Antibody variants against a Hyphomicrobiaceae Tat pathway signal sequence domain protein

Target sequence: MELNKLEPKGSDCRAYFVIDNKGDKTYEALKLDLILFRPDGIIDQRFAVELAPLKGKKRTVKLFDVANTSCDDVGSFLINDVMECKAGSEDVADCLEDLAVSSRTDNALNK

Starting antibody Fv, heavy and light chains: VH: QITLKESGPTLVKPTQTLTLTCTVSGFSLTDYVVHWIRQPPGKALEWLGVIRTDGSKYYNAAFMSRLTITKDNSKNQVVLTMNNMDPVDTATYYCARTTQIHSYFDYWGQGTLVTVSS VL: DIQMTQSPSSLSASVGDRVTITCKASQDISDWLAWYQQKPGKAPKLLIYDASNRYTGVPDRFSGSGYGTDFTFTISSLQPEDIATYFCQQYFRTTLTFGQGTKLEIK

Modelled complex:
Amino acid sequence: MELNKLEPKGSDCRAYFVIDNKGDKTYEALKLDLILFRPDGIIDQRFAVELAPLKGKKRTVKLFDVANTSCDDVGSFLINDVMECKAGSEDVADCLEDLAVSSRTDNALNK
Amino acid sequence: QITLKESGPTLVKPTQTLTLTCTVSGFSLTDYVVHWIRQPPGKALEWLGVIRTDGSKYYNAAFMSRLTITKDNSKNQVVLTMNNMDPVDTATYYCARTTQIHSYFDYWGQGTLVTVSS
Amino acid sequence: DIQMTQSPSSLSASVGDRVTITCKASQDISDWLAWYQQKPGKAPKLLIYDASNRYTGVPDRFSGSGYGTDFTFTISSLQPEDIATYFCQQYFRTTLTFGQGTKLEIK
């Protein structure tokens, strides 16, 4: 999971995430508890974000709008927990451990 | 003003296909997500499914084989199709919206009662 | 699927009473829980989200609390217009589920 771009959208900040599923399994649910930190490190907002479906051997782009937030007020994102993870209709226990994170922006994506 | 309105037939015969249309106003289907929920008379609400802003679809496993949800962003419409209707499917059908991120329902349609009988 | 169980199924109270309704999830849902009010023949109305946050325009006599599996909804001083069915909804998993509801009547 890569934070690829932040883009202004009216009063909101649109975040682009690129997810590269290199395995063969399709993820039918991958729901994350995501925390936004301000640039000063103070917690700003918390989100329940769905990344699925993620087809096997495919790169997928997901975009999410951070409401009433300038992109300049975005510090970093933390994947706090995996709320739901299913591949091939089965629950997967190690989704957070197996999820590599990175950013192409000045804003970190951490786990 | 944010509104959702369900439209379609109010009486359906067993085995027939139900088609309901949710027409929305005051928001864009590229920004907000519409779900279908039903309520059998005197019973709990049952979530049926959702089509998200990116076109991905999720259905309640109990109804998955009989459901299709589609949308047309330019017409502000979300369409529920439910095959092989049975008298137990008699319920009030609602469309309701969430944000892209949180799945609690801030606005609901008024609902439409669909009766399934011979 | 996550089962949501409400208690009690119905209750009767007087104007001015404190009313408490509980909702129990079959597994940990953090605070990803909403409460709704539904009057007869009407669509549900959102009251509480994220277990404890009042939605815009909701009177402050309505409150919620809880985390994990056990959640509480409270009306601090019952008003005549609060006659309705109240129910919880989890949004922790993609498959959304609702409590069976609690019918509230005025004595």

The site lies mostly on the target's strands. It mixes hydrophobic residues (Phe47, Phe64, Met83) with charged ones (Lys31, Arg46, Asp65, Asp81, Glu84) and extends to a loop at Ala52 and Pro53. Numbering runs sequentially along each chain, without an antibody numbering scheme.

All structures and outcomes here are computed by a model, and none has been tested experimentally. Each variant is built on the best design so far and compared with it.

1. What does heavy-chain Ser56Leu do in CDR-H2? Prediction: affinity decreases. The serine rests against target Pro53, and with leucine the model cannot place the antibody reliably. A larger side chain may fit poorly beside this loop.

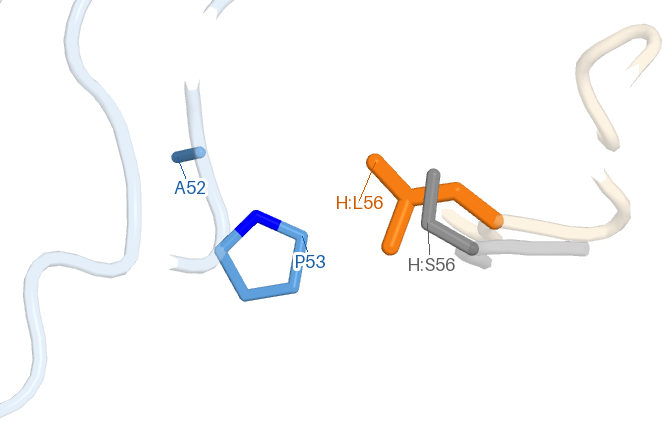
Heavy-chain Ser56Leu near target Ala52 and Pro53, with the old side chain gray, the new one orange and target residues blue. Here and below, any dashes link polar atoms that lie close in one sampled model; the text counts only contacts that most of the models share.

2. How does the more polar heavy-chain Ser56Asn compare? Prediction: affinity is lower here too. The pose is again uncertain. Since both a hydrophobic and a polar replacement lose ground, serine's small size may be what suits target Pro53.

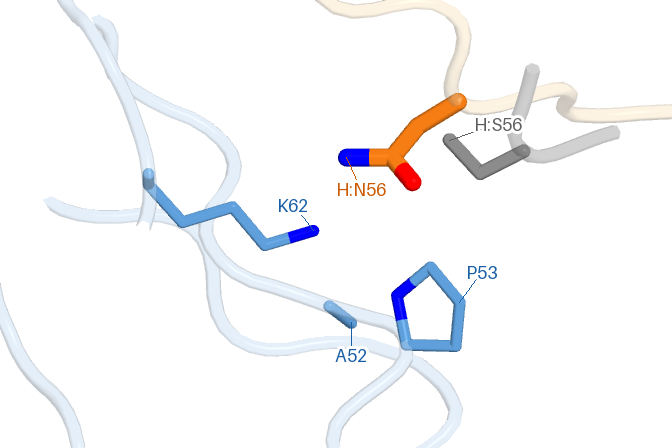
Heavy-chain Ser56Asn near target Ala52, Pro53 and Lys62.

3. What about heavy-chain His102Thr in CDR-H3? Prediction: the variant is less likely to bind. The histidine only grazes target Arg46, Phe47 and Ala48, and threonine yields no dependable structure, so the contacts leave this loss unexplained.

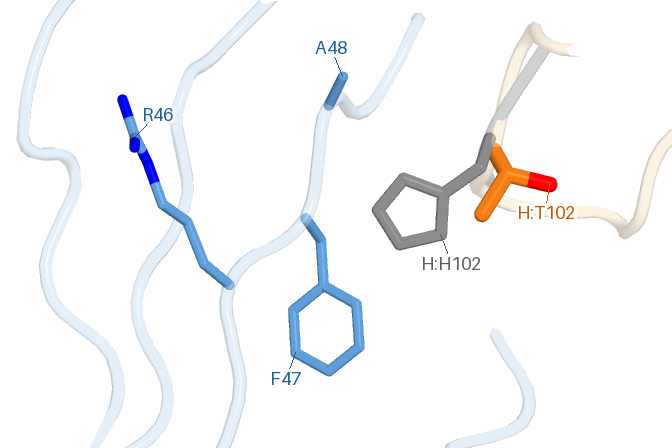
Heavy-chain His102Thr beside target Arg46, Phe47 and Ala48.

4. What follows from heavy-chain Ile101Trp, also in CDR-H3? Prediction: affinity is about unchanged. Isoleucine lies against target Phe47, while tryptophan also reaches target Val49 and Phe64 and forms a backbone-to-backbone hydrogen bond with target Ala48. Heavy-chain His102 gains a hydrogen bond to the backbone of target Arg46. Losses may offset this: heavy-chain Asp31 gives up its salt bridge to target Lys9, and light-chain Thr94 its hydrogen bond to target Glu50. The edit is not kept.

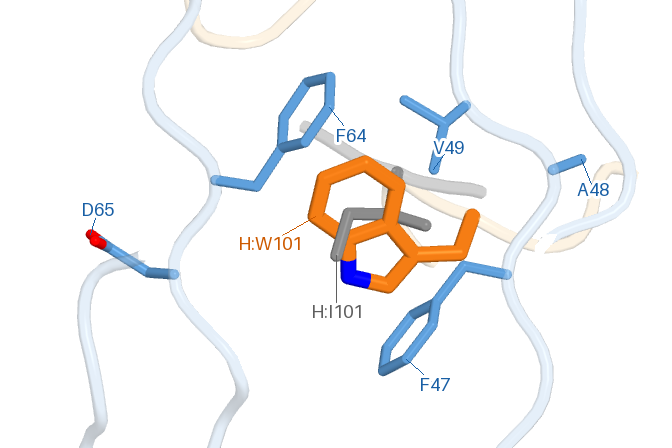
Heavy-chain Ile101Trp among target Phe47, Ala48, Val49 and Phe64.

5. How does heavy-chain Tyr58Asn + light-chain Trp32Glu fare? Prediction: affinity is far lower. The CDR-H2 tyrosine hydrogen-bonds to the backbone of target Ala52, and the CDR-L1 tryptophan covers target Arg46, Phe47, Ala48 and Met83. Without these aromatic side chains, no trustworthy pose emerges. Either edit could be responsible.

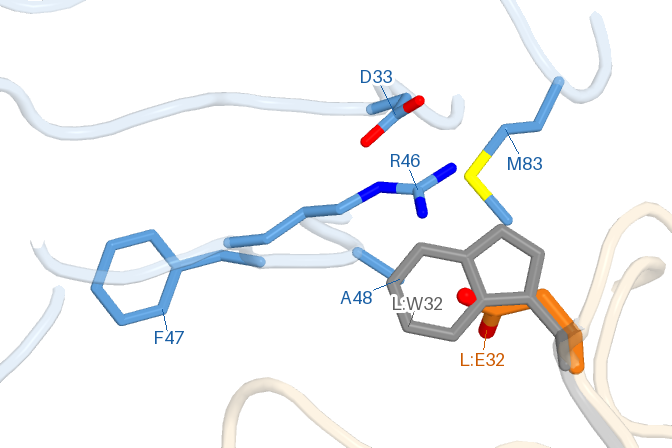
Light-chain Trp32Glu, overlaid on the earlier pose, near target Arg46, Phe47, Ala48 and Met83.

6. What does light-chain Ser30Arg do in CDR-L1? Prediction: affinity increases greatly. Serine hydrogen-bonds to target Arg46, whereas the longer, positive arginine forms a salt bridge with target Asp81. Further bridges appear from light-chain Asp50 to target Arg46 and from light-chain Arg93 to target Glu84, though heavy-chain Arg52 eases off target Glu50. Better charge pairing probably explains the gain. This variant replaces the start as the best design so far.

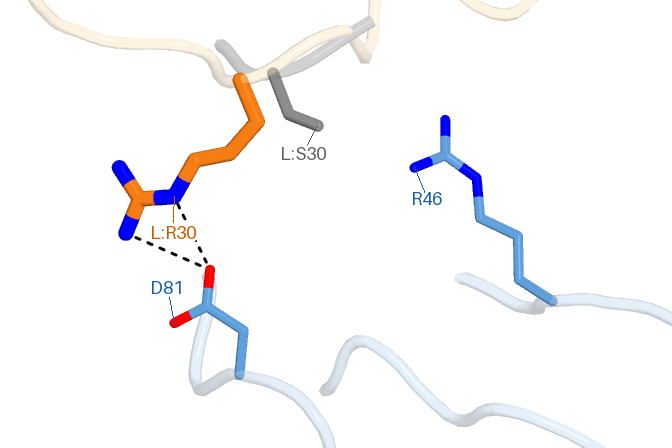
Light-chain Ser30Arg with target Arg46 and Asp81.

7. What happens next door, with light-chain Asp31Phe + Trp32Arg? Prediction: binding is far less likely. The aspartate's salt bridge to target Arg46 disappears, as does the tryptophan's packing against target Asp33, Arg46, Ala48 and Met83. The antibody docks differently, with the new arginine hydrogen-bonded to target Asn68 and the phenylalanine lacking a stable partner. The two effects cannot be separated.

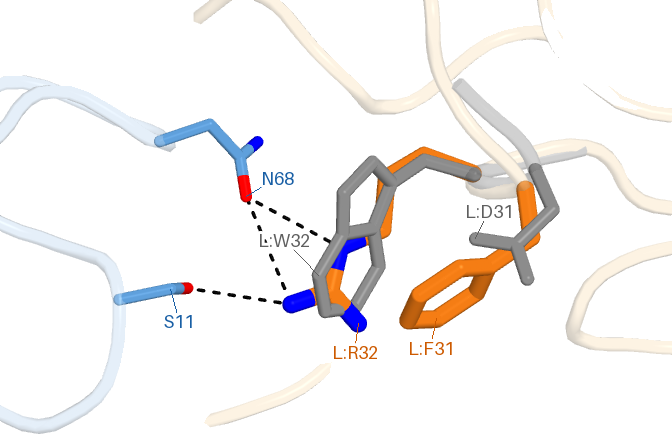
Light-chain Asp31Phe + Trp32Arg near target Ser11 and Asn68, with the earlier antibody overlaid on the variant.

8. Where does heavy-chain Arg52Thr + light-chain Arg93Gln lead? Prediction: affinity decreases. Heavy-chain Arg52 only brushes the target, and threonine makes no lasting contact. In CDR-L3, glutamine still touches target Glu84 and hydrogen-bonds through its backbone to target Lys31, but lacks the arginine's salt bridges to target Glu84 and Asp91. Heavy-chain Tyr58 gains contacts while heavy-chain Ser56 leaves target Pro53. The lost bridges are a plausible cause, though neither edit is tested alone.

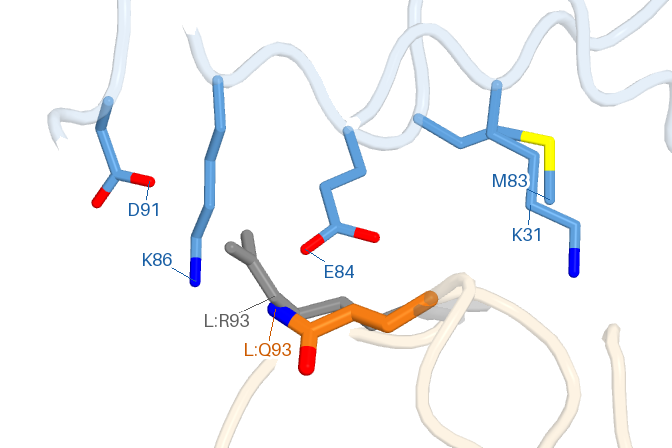
Light-chain Arg93Gln among target Lys31, Glu84, Lys86 and Asp91.

9. What comes of reversing a CDR-L2 charge with light-chain Asp50Arg? Prediction: affinity decreases sharply. The salt bridge to target Arg46 is gone, the new arginine finds no regular partner, and the antibody adopts another pose. Repulsion between the two arginines is a likely reason.

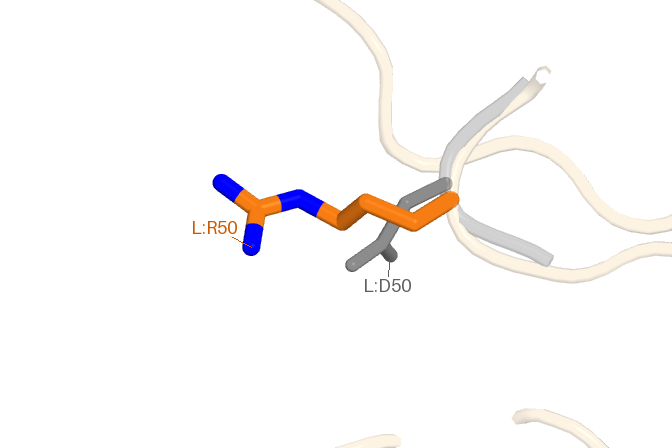
Light-chain Asp50Arg, with the earlier antibody overlaid on the variant.

10. How does heavy-chain Arg52His fare in CDR-H2? Prediction: affinity is much lower. Arginine skims target Glu50, Ala52 and Pro53, while histidine holds no consistent contact. The pose shifts, and heavy-chain Ser56 loses target Pro53. The arginine's faint contacts do not explain so large a drop.

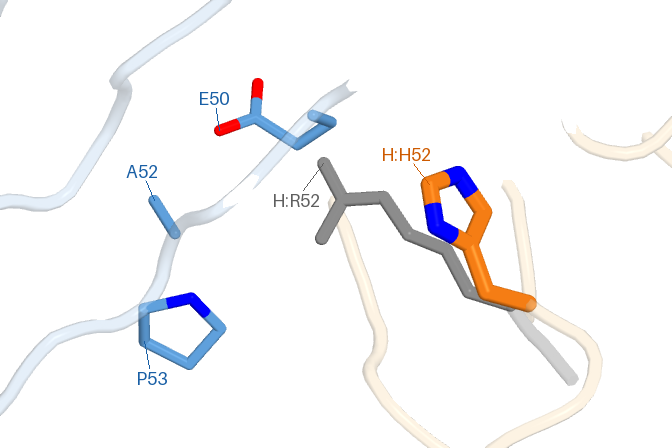
Heavy-chain Arg52His near target Glu50, Ala52 and Pro53.

11. What about light-chain Phe92Glu in CDR-L3? Prediction: binding becomes less likely. Both side chains sit against target Met83, and heavy-chain Ser103 even gains a hydrogen bond to target Lys31. A charged carboxylate is presumably a poorer neighbor for methionine than an aromatic ring is.

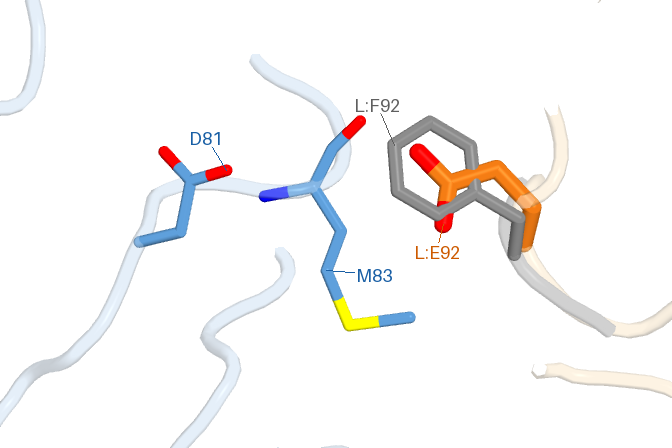
Light-chain Phe92Glu beside target Asp81 and Met83.

12. What does light-chain Asp31Thr change? Prediction: affinity is lower. A hydrogen bond replaces the salt bridge to target Arg46. The partner stays the same, which suggests that the negative charge itself matters here.

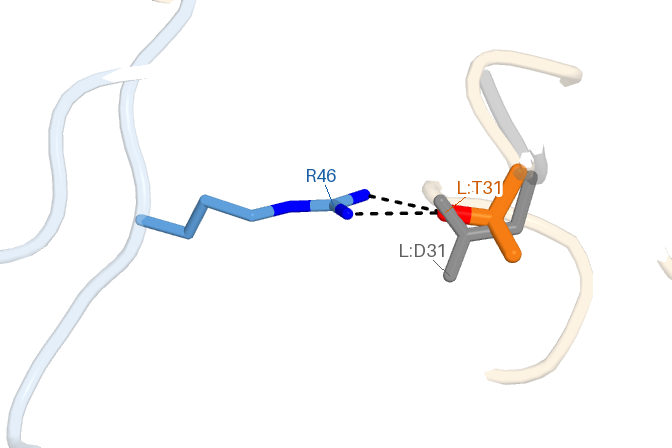
Light-chain Asp31Thr with target Arg46.

13. How does heavy-chain Gln100Glu play out in CDR-H3? Prediction: the variant is much less likely to bind. Glutamine lightly touches target Ala48, Leu63, Phe64 and Asp65. Glutamate, in a shifted pose, only grazes target Ala48. The two side chains are nearly the same shape, so repulsion from target Asp65 is a reasonable guess.

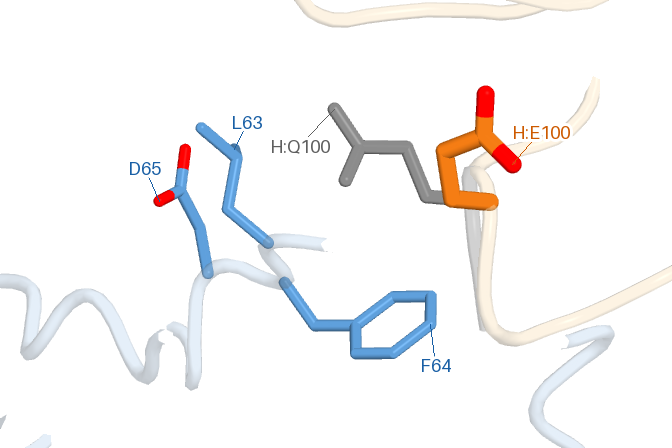
Heavy-chain Gln100Glu near target Leu63, Phe64 and Asp65.

14. What results from heavy-chain Ser56Tyr + light-chain Trp32Val? Prediction: affinity decreases steeply. The model settles on no clear arrangement. Added bulk beside target Pro53 and removal of the broad ring over target Arg46 and Met83 could each contribute.

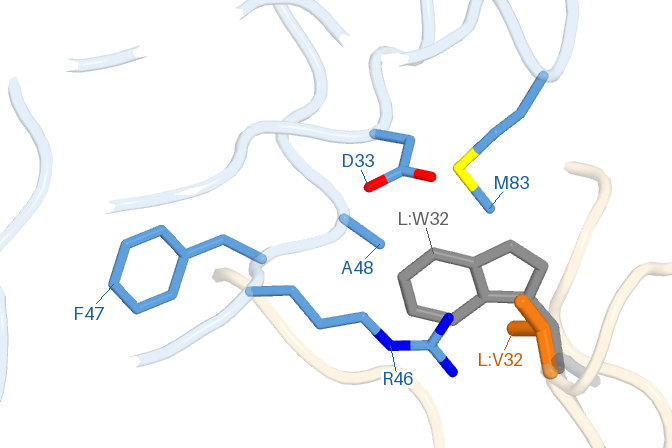
Light-chain Trp32Val, overlaid on the earlier pose, near target Asp33, Arg46, Ala48 and Met83.

15. What about heavy-chain Ile101Ala + light-chain Tyr91Pro? Prediction: affinity is far lower. In the best design so far, the isoleucine meets target Phe47 and Phe64 and pairs its backbone with target Ala48, while the CDR-L3 tyrosine's backbone hydrogen-bonds to target Lys31. Neither replacement keeps a stable contact. The pose moves, and light-chain Asp50 loses its bridge to target Arg46. Alanine may be too short, proline may distort its loop, or both.

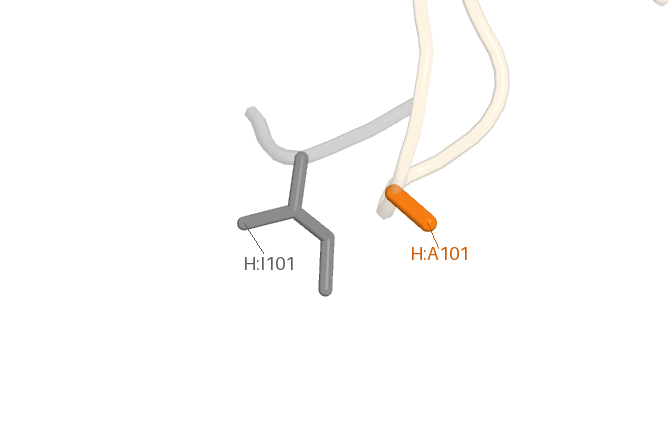
Heavy-chain Ile101Ala, with the earlier antibody overlaid on the variant.

16. What does heavy-chain Ile101Leu do? Prediction: affinity increases. Leucine retains the contacts with target Phe47, Phe64 and Ala48 and also reaches target Val66. New hydrogen bonds join heavy-chain Gln100 to the backbone of target Leu63, and heavy-chain Ser103 to target Lys31. Leucine is the same size as isoleucine but branches farther out, and the larger tryptophan brings no net gain in variant 4, so shape seems to matter more than bulk. The edit is carried forward.

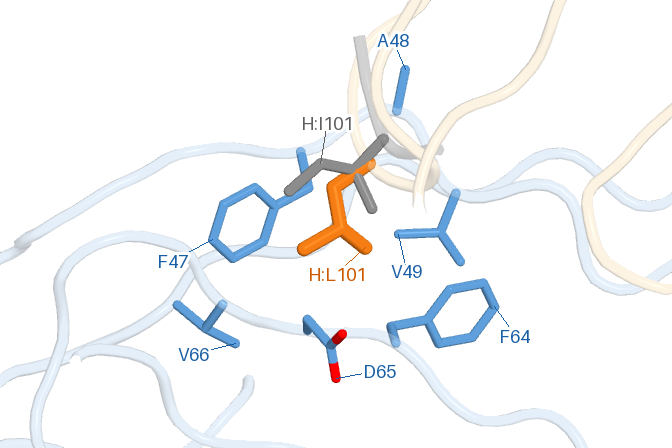
Heavy-chain Ile101Leu among target Phe47, Ala48, Phe64 and Val66.

17. How does light-chain Asp50Glu + Tyr91Glu fare? Prediction: affinity is higher. Light-chain Glu50 keeps the salt bridge to target Arg46, though not the aspartate's close packing, and light-chain Glu91 keeps the backbone hydrogen bond to target Lys31. Heavy-chain Leu101 loses target Val66, and light-chain Trp32 loses target Phe47. These contacts do not explain the gain, although extra negative charge near target Lys31 might help. Both edits are kept, and neither can be credited alone.

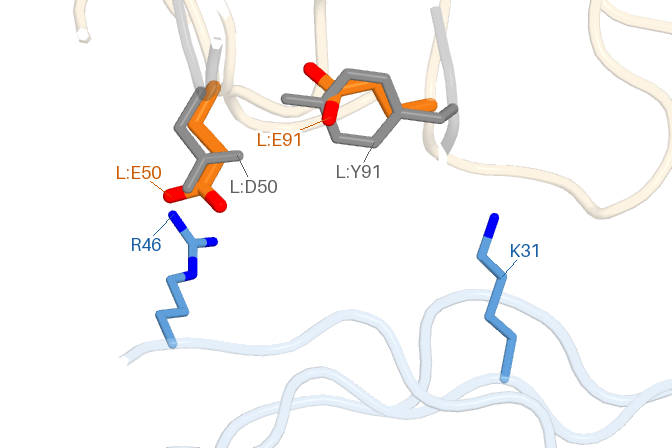
Light-chain Asp50Glu + Tyr91Glu with target Lys31 and Arg46.

The best design overall is variant 17, which carries heavy-chain Ile101Leu and light-chain Ser30Arg + Asp50Glu + Tyr91Glu. Its predicted affinity is far higher than the starting antibody's, and the model is confident in its interface.

Final sequence: VH: QITLKESGPTLVKPTQTLTLTCTVSGFSLTDYVVHWIRQPPGKALEWLGVIRTDGSKYYNAAFMSRLTITKDNSKNQVVLTMNNMDPVDTATYYCARTTQLHSYFDYWGQGTLVTVSS VL: DIQMTQSPSSLSASVGDRVTITCKASQDIRDWLAWYQQKPGKAPKLLIYEASNRYTGVPDRFSGSGYGTDFTFTISSLQPEDIATYFCQQEFRTTLTFGQGTKLEIK

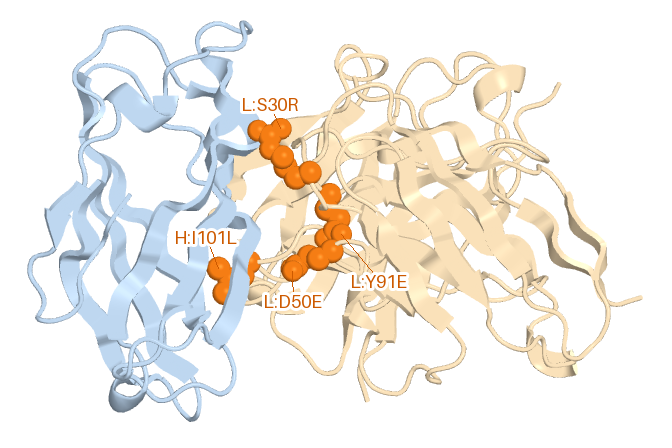
The final complex, with the target pale blue, the antibody pale orange and side chains that differ from the start as orange spheres.

So what does this target want from a binder? The predictions favor hydrophobic packing supported by matched charges. For packing, they favor leucine at heavy-chain 101 against target Phe47 and Phe64, tryptophan at light-chain 32 across target Arg46, Ala48 and Met83, and phenylalanine at light-chain 92 on target Met83. The evidence for the tryptophan comes only from paired edits.

For charge, they favor acidic residues at light-chain 31 and 50 around target Arg46, arginine at light-chain 30 for target Asp81, and probably arginine at light-chain 93 for target Glu84 and Asp91. Glutamates at light-chain 50 and 91 are favored as a pair. Heavy-chain Asp31 and Asp54 bridge to target Lys9 and Lys62, and light-chain Thr94 hydrogen-bonds to target Glu50 and Glu84, but no variant edits these three.

The predictions argue against enlarging heavy-chain Ser56, placing a positive charge at light-chain 50, or placing a negative one at heavy-chain 100 or light-chain 92. They also favor keeping heavy-chain Arg52 and His102, where the replacements tried lower predicted affinity even though both residues hardly touch the target.